The target was a DUF2007 domain-containing protein from Bacillota, and the sequence used may represent a single domain of it. The site addressed by the binder, an antibody Fv, was a mostly helical surface near the C-terminal end of that sequence.

Target sequence: MFLFNKEDVYIGYSLEELSKVREILEKEGIKYIYKVINHSDTSKSILGSFGTKMDYEKQYIVSVKKNDYEKAKYLTNSVLHP

Starting design: VH: QVQLQESGPGLVKPSETLSLTCTVSGFSASNSLVHWVRQAPGKGLEWLGVIYGGSIIHYNTPFTSRLTISVDTSKNQFSLKLSSVTAADTAVYYCARYYHGALAHWGQGTLVTVSS VL: EIVLTQSPDFQSVTPKEKVTITCRASQSVRNDLHWYQQKPDQSPKLLIKHATQSASGIPSRFSGSGSGTDFTLTINSLEAEDAATYYCQQSLYRPYTFGQGTKLEIK

Predicted starting complex, target first:
């Protein structure tokens, strides 16, 4: 558990984007946490008969301490939107 | 209170190097995003580049061969050098602090005229 | 690079009227669009950040709306001190770019 204010610098669904964000933050020595939110459970009981695989979609969220936010957000935008 | 102040010579000869400083107070130069922006007389705003703590420096593409941005954290000062200037480089030059998602704090600007 | 096109270039407005300024981006900048006010012989002043969020100390008559490619700055009940040039600016892609400006004058 952490008690400091954290701010999100990335919210997305791409593992490739997540990897780029983590790499640049690690290169710059910025501590971060990330979470994976799985959206699969509610859609499977309804959509299974259609063959849709939306129930396995994962959301990735990367967060940093408030004091690192400006640097981390700039770097995240730079690596994702060159 | 946050303040930024640009300084440098107001007149520079063509082909020479324009050199400016930005002295800051109310925040640390070592942990801040500072951008340089210029405005030709009667014209709009043009982004030149950004520096964070000396380790991250990005320039607007047309300037990459002529522009150097740097920081001296012990003096709380940022510097800009633009080489091989022409009349097209005549402008008011601003330094600005990027904070909470936008350019929140601006210096007063300094006019640099390029003339022989 | 992202081109921001403002409309109108110039507007002469009677005090107390509502003013609307638009900014169109050549591709989506999501909500990373900001508005600045620049009075003659002064530096730009941040008004609105992230399309809709008022900067500290900005009068409530200023508001922003939009996302993606289409953005609007609204001044409700224009005051004499609002005569200025207004710029939009995007910060999603490098280089950061500004709109060409909208000059407001008071009749």
């Amino acid at each position: 558990m952490f008690l400091f204010n954290k701010e999100d610098v990335y919210i997305g669904y791409s593992l490739e984007e997540l990897s780029k964000v983590r790499e640049i933050l690690e290169k710059e020595g910025i501590k971060y946490i990330y979470k994976v939110i799985n959206h699969s459970d509610t859609s499977k009981s309804i959509l299974g008969s259609f063959g849709t695989k939306m129930d396995y979609e994962k959301q990735y969220i990367v967060s940093v301490k408030k004091n690192d936010y400006e640097k981390a957000k700039y770097l995240t935008n730079s690596v994702l939107h060159p | 209170q946050v303040q930024l102040q640009e300084s440098g010579p107001g007149l520079v000869k063509p082909s020479e190097t324009l050199s400016l400083t930005c002295t800051v107070s109310g925040f640390s130069a070592s942990n801040s995003l500072v951008h340089w922006v210029r405005q030709a007389p009667g014209k709009g705003l043009e982004w030149l580049g950004v520096i964070y703590g000396g380790s991250i420096i990005h320039y607007n593409t047309p300037f990459t061969s002529r522009l150097t941005i740097s920081v001296d954290t012990s003096k709380n000062q940022f510097s800009l050098k633009l080489s091989s200037v022409t009349a097209a480089d005549t402008a008011v030059y601003y330094c600005a602090r990027y904070y909470h998602g936008a350019l929140a704090h601006w210096g007063q600007g300094t006019l640099v005229t390029v003339s022989s | 690079e992202i081109v921001l096109t403002q409309s109108p270039d110039f507007q002469s407005v009677t005090p107390k009227e509502k003013v609307t300024i638009t900014c169109r981006a050549s591709q989506s900048v999501r909500n990373d669009l900001h508005w600045y006010q620049q009075k003659p012989d002064q530096s730009p002043k941040l008004l609105i950040k992230h399309a809709t969020q008022s900067a500290s100390g900005i009068p409530s008559r200023f508001s922003g709306s939009g996302s993606g490619t289409d953005f609007t700055l609204t001044i409700n009940s224009l005051e004499a001190e609002d005569a200025a040039t207004y710029y939009c600016q995007q910060s999603l892609y490098r280089p950061y770019t500004f709109g060409q400006g909208t000059k407001l004058e008071i009749k």

All structures and all changes in binding described here were computational predictions, and none was checked by experiment. Residues are numbered sequentially along each chain.

In the starting model, heavy-chain Leu33, Val50, Ile56 and His58 surrounded target Tyr74. Heavy-chain Tyr52 lay against target Lys71, heavy-chain His100 made a backbone hydrogen bond to target Glu70, and light-chain Leu92 and Tyr93 rested on target His81. Each trial was built on and compared with the best design so far, termed the reference.

## Trial 1: light-chain R94Q

Light-chain R94Q scored below the starting design. The CDR-L3 arginine had only grazed target Tyr74 and Ser78, yet the variant could not be placed confidently on the target. Such faint contacts did not explain the loss.

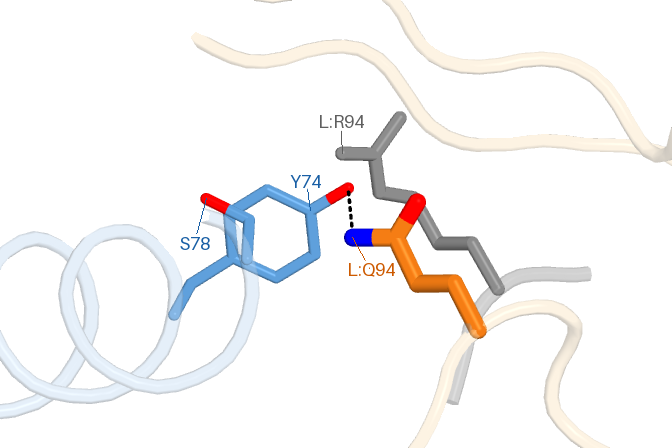
Light-chain R94Q near target Tyr74 and Ser78, with the old side chain in gray, the new one in orange and target residues in blue. Throughout, dashed lines are the polar contacts of just the one model drawn; the text goes by what most predictions agree on, which may be fewer bonds.

## Trial 2: heavy-chain Y98R/light-chain Y96K

Heavy-chain Y98R/light-chain Y96K was predicted to impair binding. The tyrosines had lightly touched target Glu70 and Tyr74, respectively, and no reliable complex was obtained without them. Two new positive charges may have been hard to accommodate, but their effects were not separated.

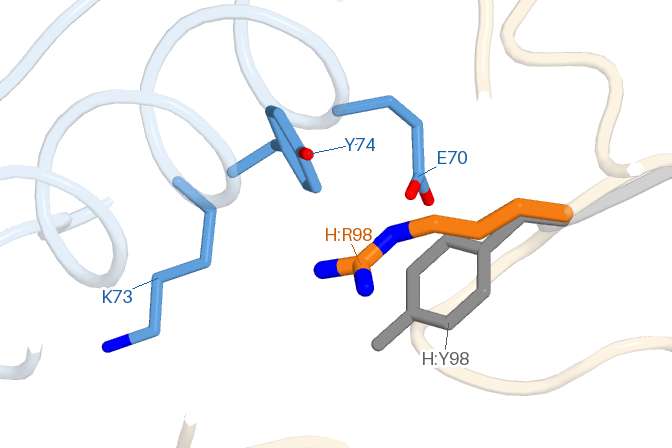
Heavy-chain Y98R with target Glu70, Lys73 and Tyr74.

## Trial 3: heavy-chain G101E

Heavy-chain G101E outperformed the starting design in silico and became the reference. The CDR-H3 glycine had scarcely reached target Glu70, whereas glutamate hydrogen-bonded to target Tyr69 and lay against both Tyr69 and Lys73. The side chain probably helped by covering unused surface, where the nearby lysine could also suit its negative charge.

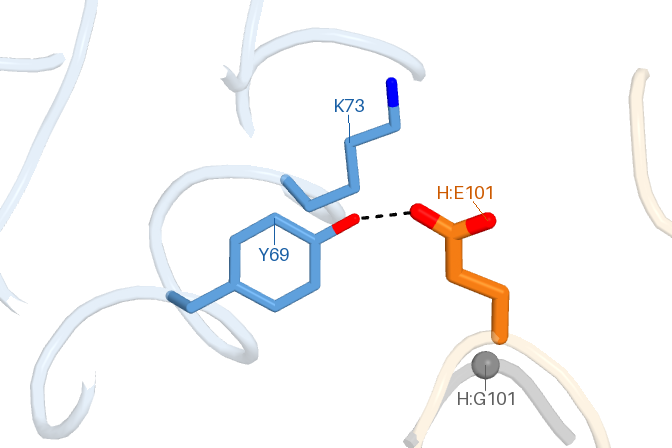
Heavy-chain G101E with target Tyr69 and Lys73.

## Trial 4: heavy-chain E101Q/light-chain R30E

Heavy-chain E101Q/light-chain R30E was predicted to be neutral and was not retained. Glutamine preserved the packing against target Tyr69 and Lys73 but hydrogen-bonded to Glu70 instead of Tyr69. Light-chain residue 30 remained at the fringe of target His81, and light-chain Arg94 lost a hydrogen bond that it made to target Tyr74 in the reference. Unless the mutations offset each other, a negative charge at heavy-chain position 101 was dispensable.

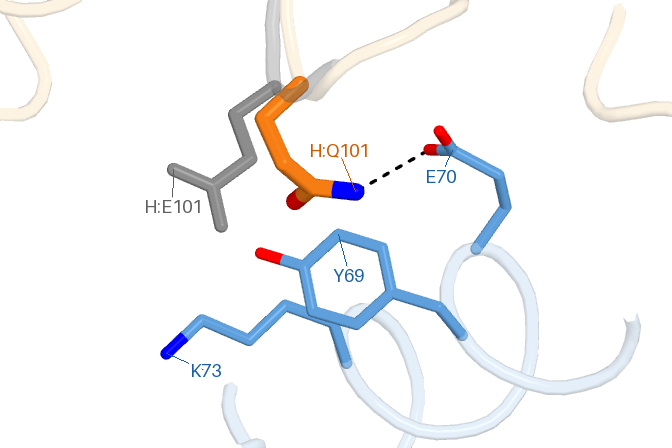
Heavy-chain E101Q beside target Tyr69, Glu70 and Lys73.

## Trial 5: heavy-chain G54K/light-chain R30G

Heavy-chain G54K/light-chain R30G scored above the reference, and both mutations were carried forward. Neither glycine nor lysine at CDR-H2 position 54 contacted the target consistently, and the light-chain mutation removed a glancing contact with target His81. However, heavy-chain Ser55 gained a hydrogen bond to target Lys71. The benefit may thus have been indirect, perhaps through loop conformation, and could not be assigned to either mutation.

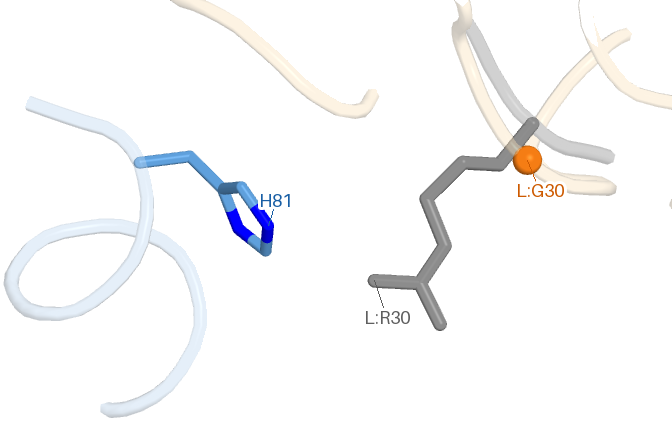
Light-chain R30G with target His81.

## Trial 6: heavy-chain Y99K/E101G

Heavy-chain Y99K/E101G was predicted to be deleterious. Lysine only brushed target Glu70, against which the tyrosine had packed, and the return to glycine removed the hydrogen bond to target Tyr69. New packing of heavy-chain His100 on Tyr69 apparently did not compensate. The result agreed with trial 3, although both mutations may have contributed.

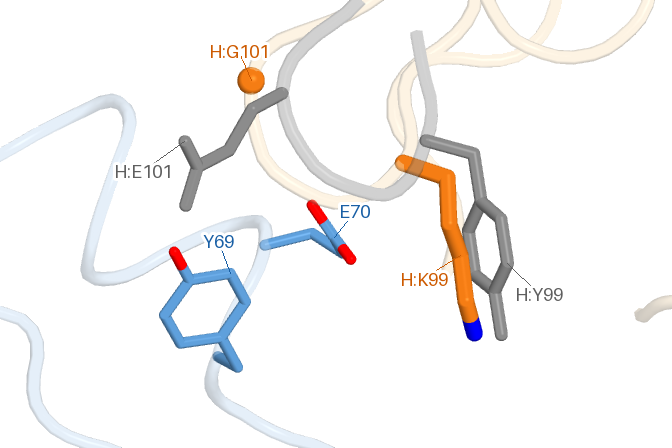
Heavy-chain Y99K/E101G with target Tyr69 and Glu70.

## Trial 7: heavy-chain I56F/light-chain R94W

Heavy-chain I56F/light-chain R94W scored far below the reference. The isoleucine had fitted against target Lys71, Tyr74 and Leu75, while the arginine had hydrogen-bonded to target Tyr74 and Ser78. The variant had no dependable binding geometry. Two bulky rings may have crowded Tyr74, but neither was tested alone.

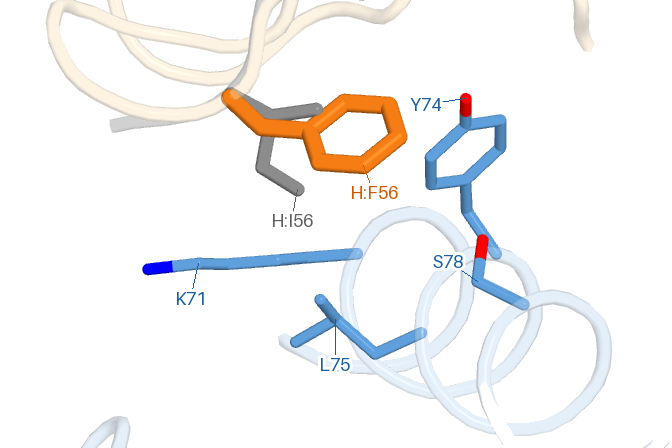
Heavy-chain I56F, laid onto the earlier design's pose, with target Lys71, Tyr74, Leu75 and Ser78.

## Trial 8: heavy-chain Y99P

With heavy-chain Y99P, the design underperformed in silico. Proline kept little of the tyrosine's packing against target Glu70. Heavy-chain His100 lost its backbone hydrogen bond to Glu70, and heavy-chain Glu101 lost its bond to target Tyr69. Glu70 gained a backbone hydrogen bond with heavy-chain Leu33 and a salt bridge with heavy-chain Arg97, but these seemed insufficient. Proline restricts the backbone and may have distorted CDR-H3.

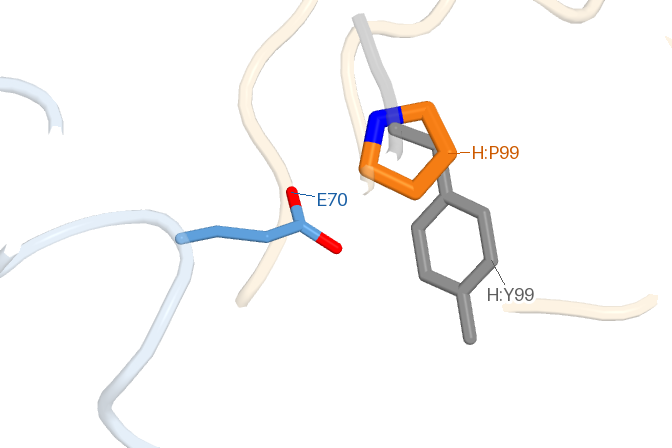
Heavy-chain Y99P beside target Glu70.

## Trial 9: heavy-chain S55Y

Heavy-chain S55Y was predicted to impair binding. The serine had hydrogen-bonded to target Lys71, whereas tyrosine made no lasting contact with the target. Both carry a hydroxyl, but the tyrosine ring probably held it too far from the CDR-H2 backbone to meet the lysine.

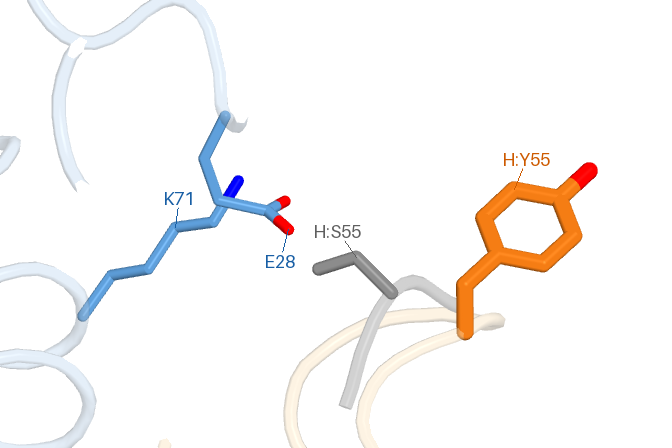
Heavy-chain S55Y with target Glu28 and Lys71.

## Trial 10: heavy-chain I56M

Heavy-chain I56M was predicted to be strongly deleterious. Methionine contacted target Lys71, Tyr74 and Leu75 as isoleucine had, but light-chain Arg94 lost its hydrogen bonds to target Tyr74 and Ser78. A flexible, unbranched side chain may have supported this patch less precisely, although the contacts did not fully explain so large a drop.

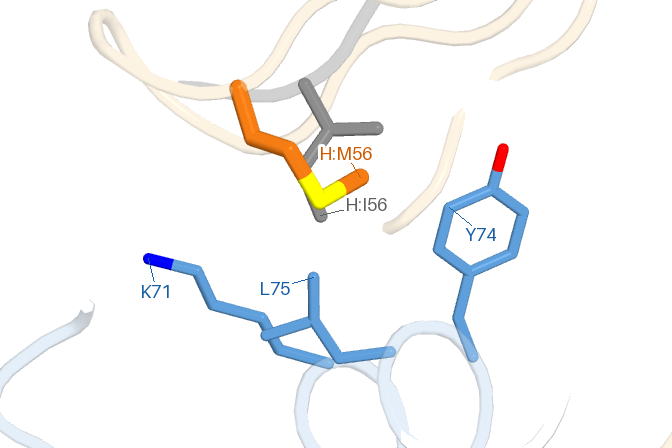
Heavy-chain I56M with target Lys71, Tyr74 and Leu75.

## Trial 11: heavy-chain H58V

Heavy-chain H58V scored about level with the reference and was not kept. Histidine had packed against and hydrogen-bonded to target Tyr74, which the shorter valine hardly reached. Light-chain Arg94 gained packing on Tyr74 while losing its bond to target Ser78. The histidine's contacts therefore appeared replaceable.

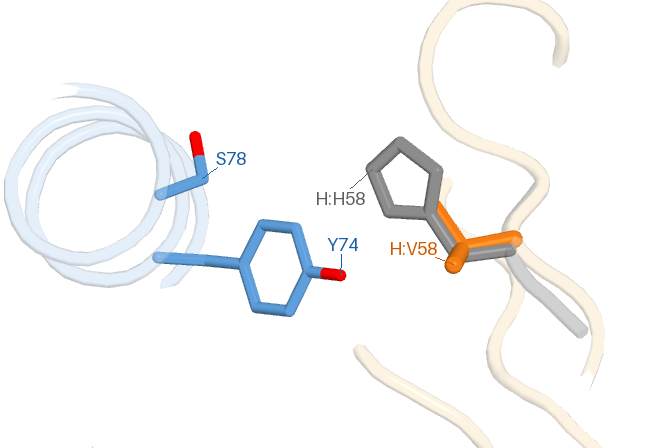
Heavy-chain H58V near target Tyr74 and Ser78.

## Trial 12: light-chain L92S

Light-chain L92S was predicted to be neutral, leaving the reference unchanged. Leucine had rested against target His81. Serine instead hydrogen-bonded to that residue and made backbone hydrogen bonds to target Asn77 and His81. Because polar groups must give up water to pair, the new bonds may have been worth no more than the lost packing.

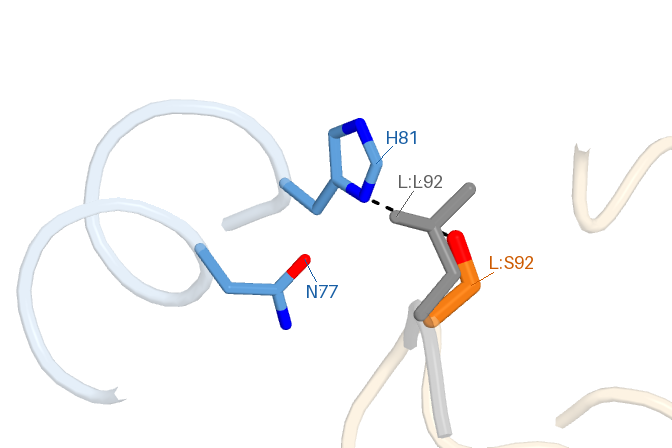
Light-chain L92S with target Asn77 and His81.

## Trial 13: heavy-chain L33Q

Heavy-chain L33Q underperformed in silico by a wide margin. The CDR-H1 leucine had spanned target Glu70 and Tyr74, and with glutamine the complex could not be modelled confidently. A polar amide was probably a poor substitute for a nonpolar surface against the tyrosine ring and the glutamate's carbon chain.

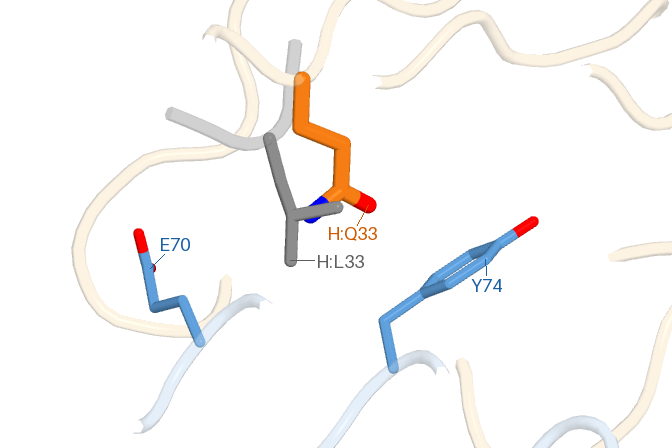
Heavy-chain L33Q with target Glu70 and Tyr74.

## Trial 14: light-chain D32G

Light-chain D32G left predicted binding essentially unchanged and was not adopted. The CDR-L1 aspartate's marginal contact with target Asn77 disappeared, while heavy-chain Glu101 regained packing against target Lys73. The aspartate seemed to contribute little at this edge of the site.

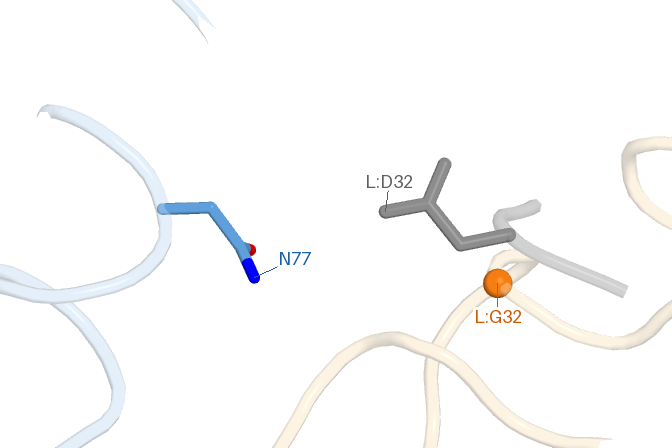
Light-chain D32G near target Asn77.

## Trial 15: heavy-chain Y98S

Heavy-chain Y98S was predicted to improve binding and entered the reference. Serine, like tyrosine, only skimmed target Glu70, so the differences lay elsewhere. Heavy-chain His100 gained hydrogen bonds to target Glu7 and Glu70 and packed against Tyr69. Meanwhile, target Tyr74 lost its packing and hydrogen bond with heavy-chain His58, as well as its hydrogen bond with light-chain Arg94. The smaller residue may have let CDR-H3 settle into a position that outweighed these losses.

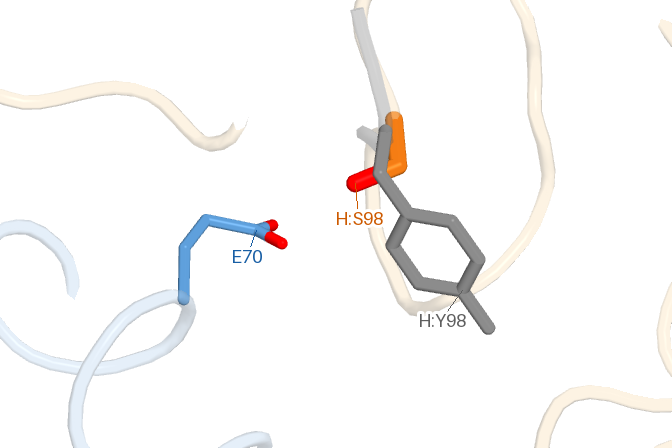
Heavy-chain Y98S with target Glu70.

## Trial 16: heavy-chain Y52F

Heavy-chain Y52F performed on a par with the new reference in silico and was not retained. Either ring lay against target Lys71, suggesting that this CDR-H2 contact did not need the hydroxyl.

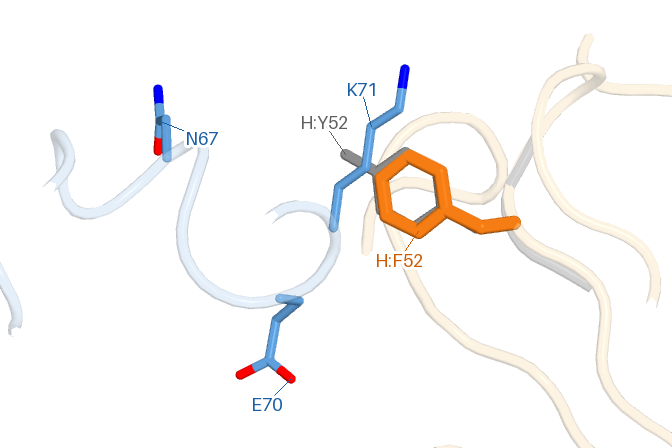
Heavy-chain Y52F with target Asn67, Glu70 and Lys71.

## Trial 17: heavy-chain S98R/light-chain R94Y

Heavy-chain S98R/light-chain R94Y was predicted to impair binding severely. The serine had made minimal contact with target Glu70, and the light-chain arginine had lain along target Tyr74 and Asn77. No credible placement emerged for the variant. Earlier variants with arginine at heavy-chain position 98, or without it at light-chain position 94, had also lost ground, so either mutation could have been responsible.

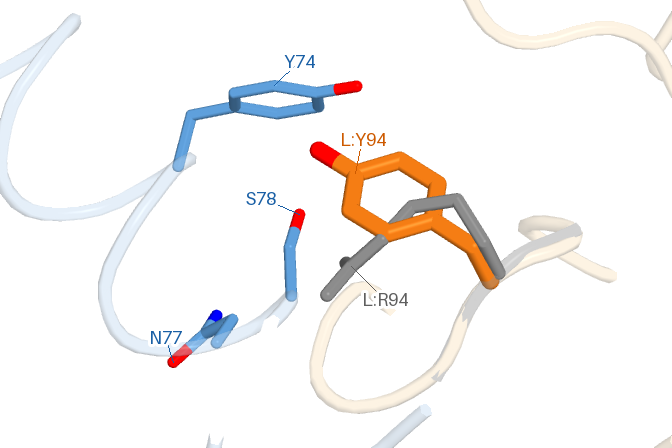
Light-chain R94Y with target Tyr74, Asn77 and Ser78.

## Trial 18: heavy-chain I56L/E101V

Heavy-chain I56L/E101V scored below the reference. Leucine kept the isoleucine's contacts with target Tyr74 and Leu75 and added Lys71. Valine still packed on target Tyr69 and Lys73 and replaced a like-charge approach to Glu70 with a backbone hydrogen bond, but the bond to Tyr69 was lost. Elsewhere, heavy-chain His100 lost a hydrogen bond to target Glu70, heavy-chain His58 regained one to Tyr74, and light-chain Ser91 gained a backbone bond to Asn77. The lost CDR-H3 bonds or the altered branching at position 56 may have mattered, but these mixed changes did not identify a cause.

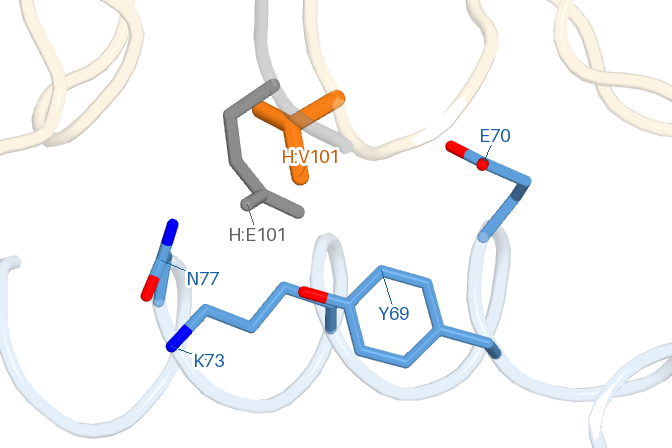
Heavy-chain E101V with target Tyr69, Glu70, Lys73 and Asn77.

## Final design and preferences of the target

The best design was that of trial 15, which carried heavy-chain G54K/Y98S/G101E and light-chain R30G. It scored far above the starting design, and its interface was predicted with confidence.

Final design: VH: QVQLQESGPGLVKPSETLSLTCTVSGFSASNSLVHWVRQAPGKGLEWLGVIYGKSIIHYNTPFTSRLTISVDTSKNQFSLKLSSVTAADTAVYYCARSYHEALAHWGQGTLVTVSS VL: EIVLTQSPDFQSVTPKEKVTITCRASQSVGNDLHWYQQKPDQSPKLLIKHATQSASGIPSRFSGSGSGTDFTLTINSLEAEDAATYYCQQSLYRPYTFGQGTKLEIK

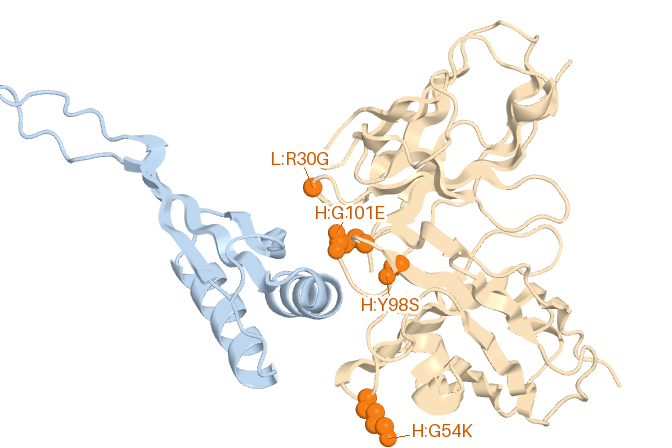
The final complex, with the target in pale blue, the binder in pale orange and side chains that differ from the start as orange spheres.

The predictions favored branched, nonpolar side chains around target Tyr74, particularly heavy-chain Leu33 and Ile56, alongside heavy-chain Val50 and light-chain Tyr96. They also favored light-chain Arg94, since every variant lacking it scored lower, although only glutamine was tested alone.

Around target Tyr69, Glu70 and Lys73, the preferred heavy-chain CDR-H3 combined a small serine at 98, tyrosine packing at 99, a hydrogen-bonding His100 and a long polar residue at 101, either glutamate or possibly glutamine. Target Lys71 was best met by an aromatic ring at heavy-chain 52 and a short hydroxyl side chain at 55. Heavy-chain Lys54 and light-chain Gly30 were supported only as a pair, while heavy-chain 58 and light-chain 32 and 92 tolerated the substitutions tried.

On the heavy chain, the predictions argued against a polar amide at 33, a bulky ring at 55, methionine at 56, proline at 99 and glycine at 101. Arginine at 98, and phenylalanine or leucine at 56, were disfavored with less certainty because they appeared only in double mutants.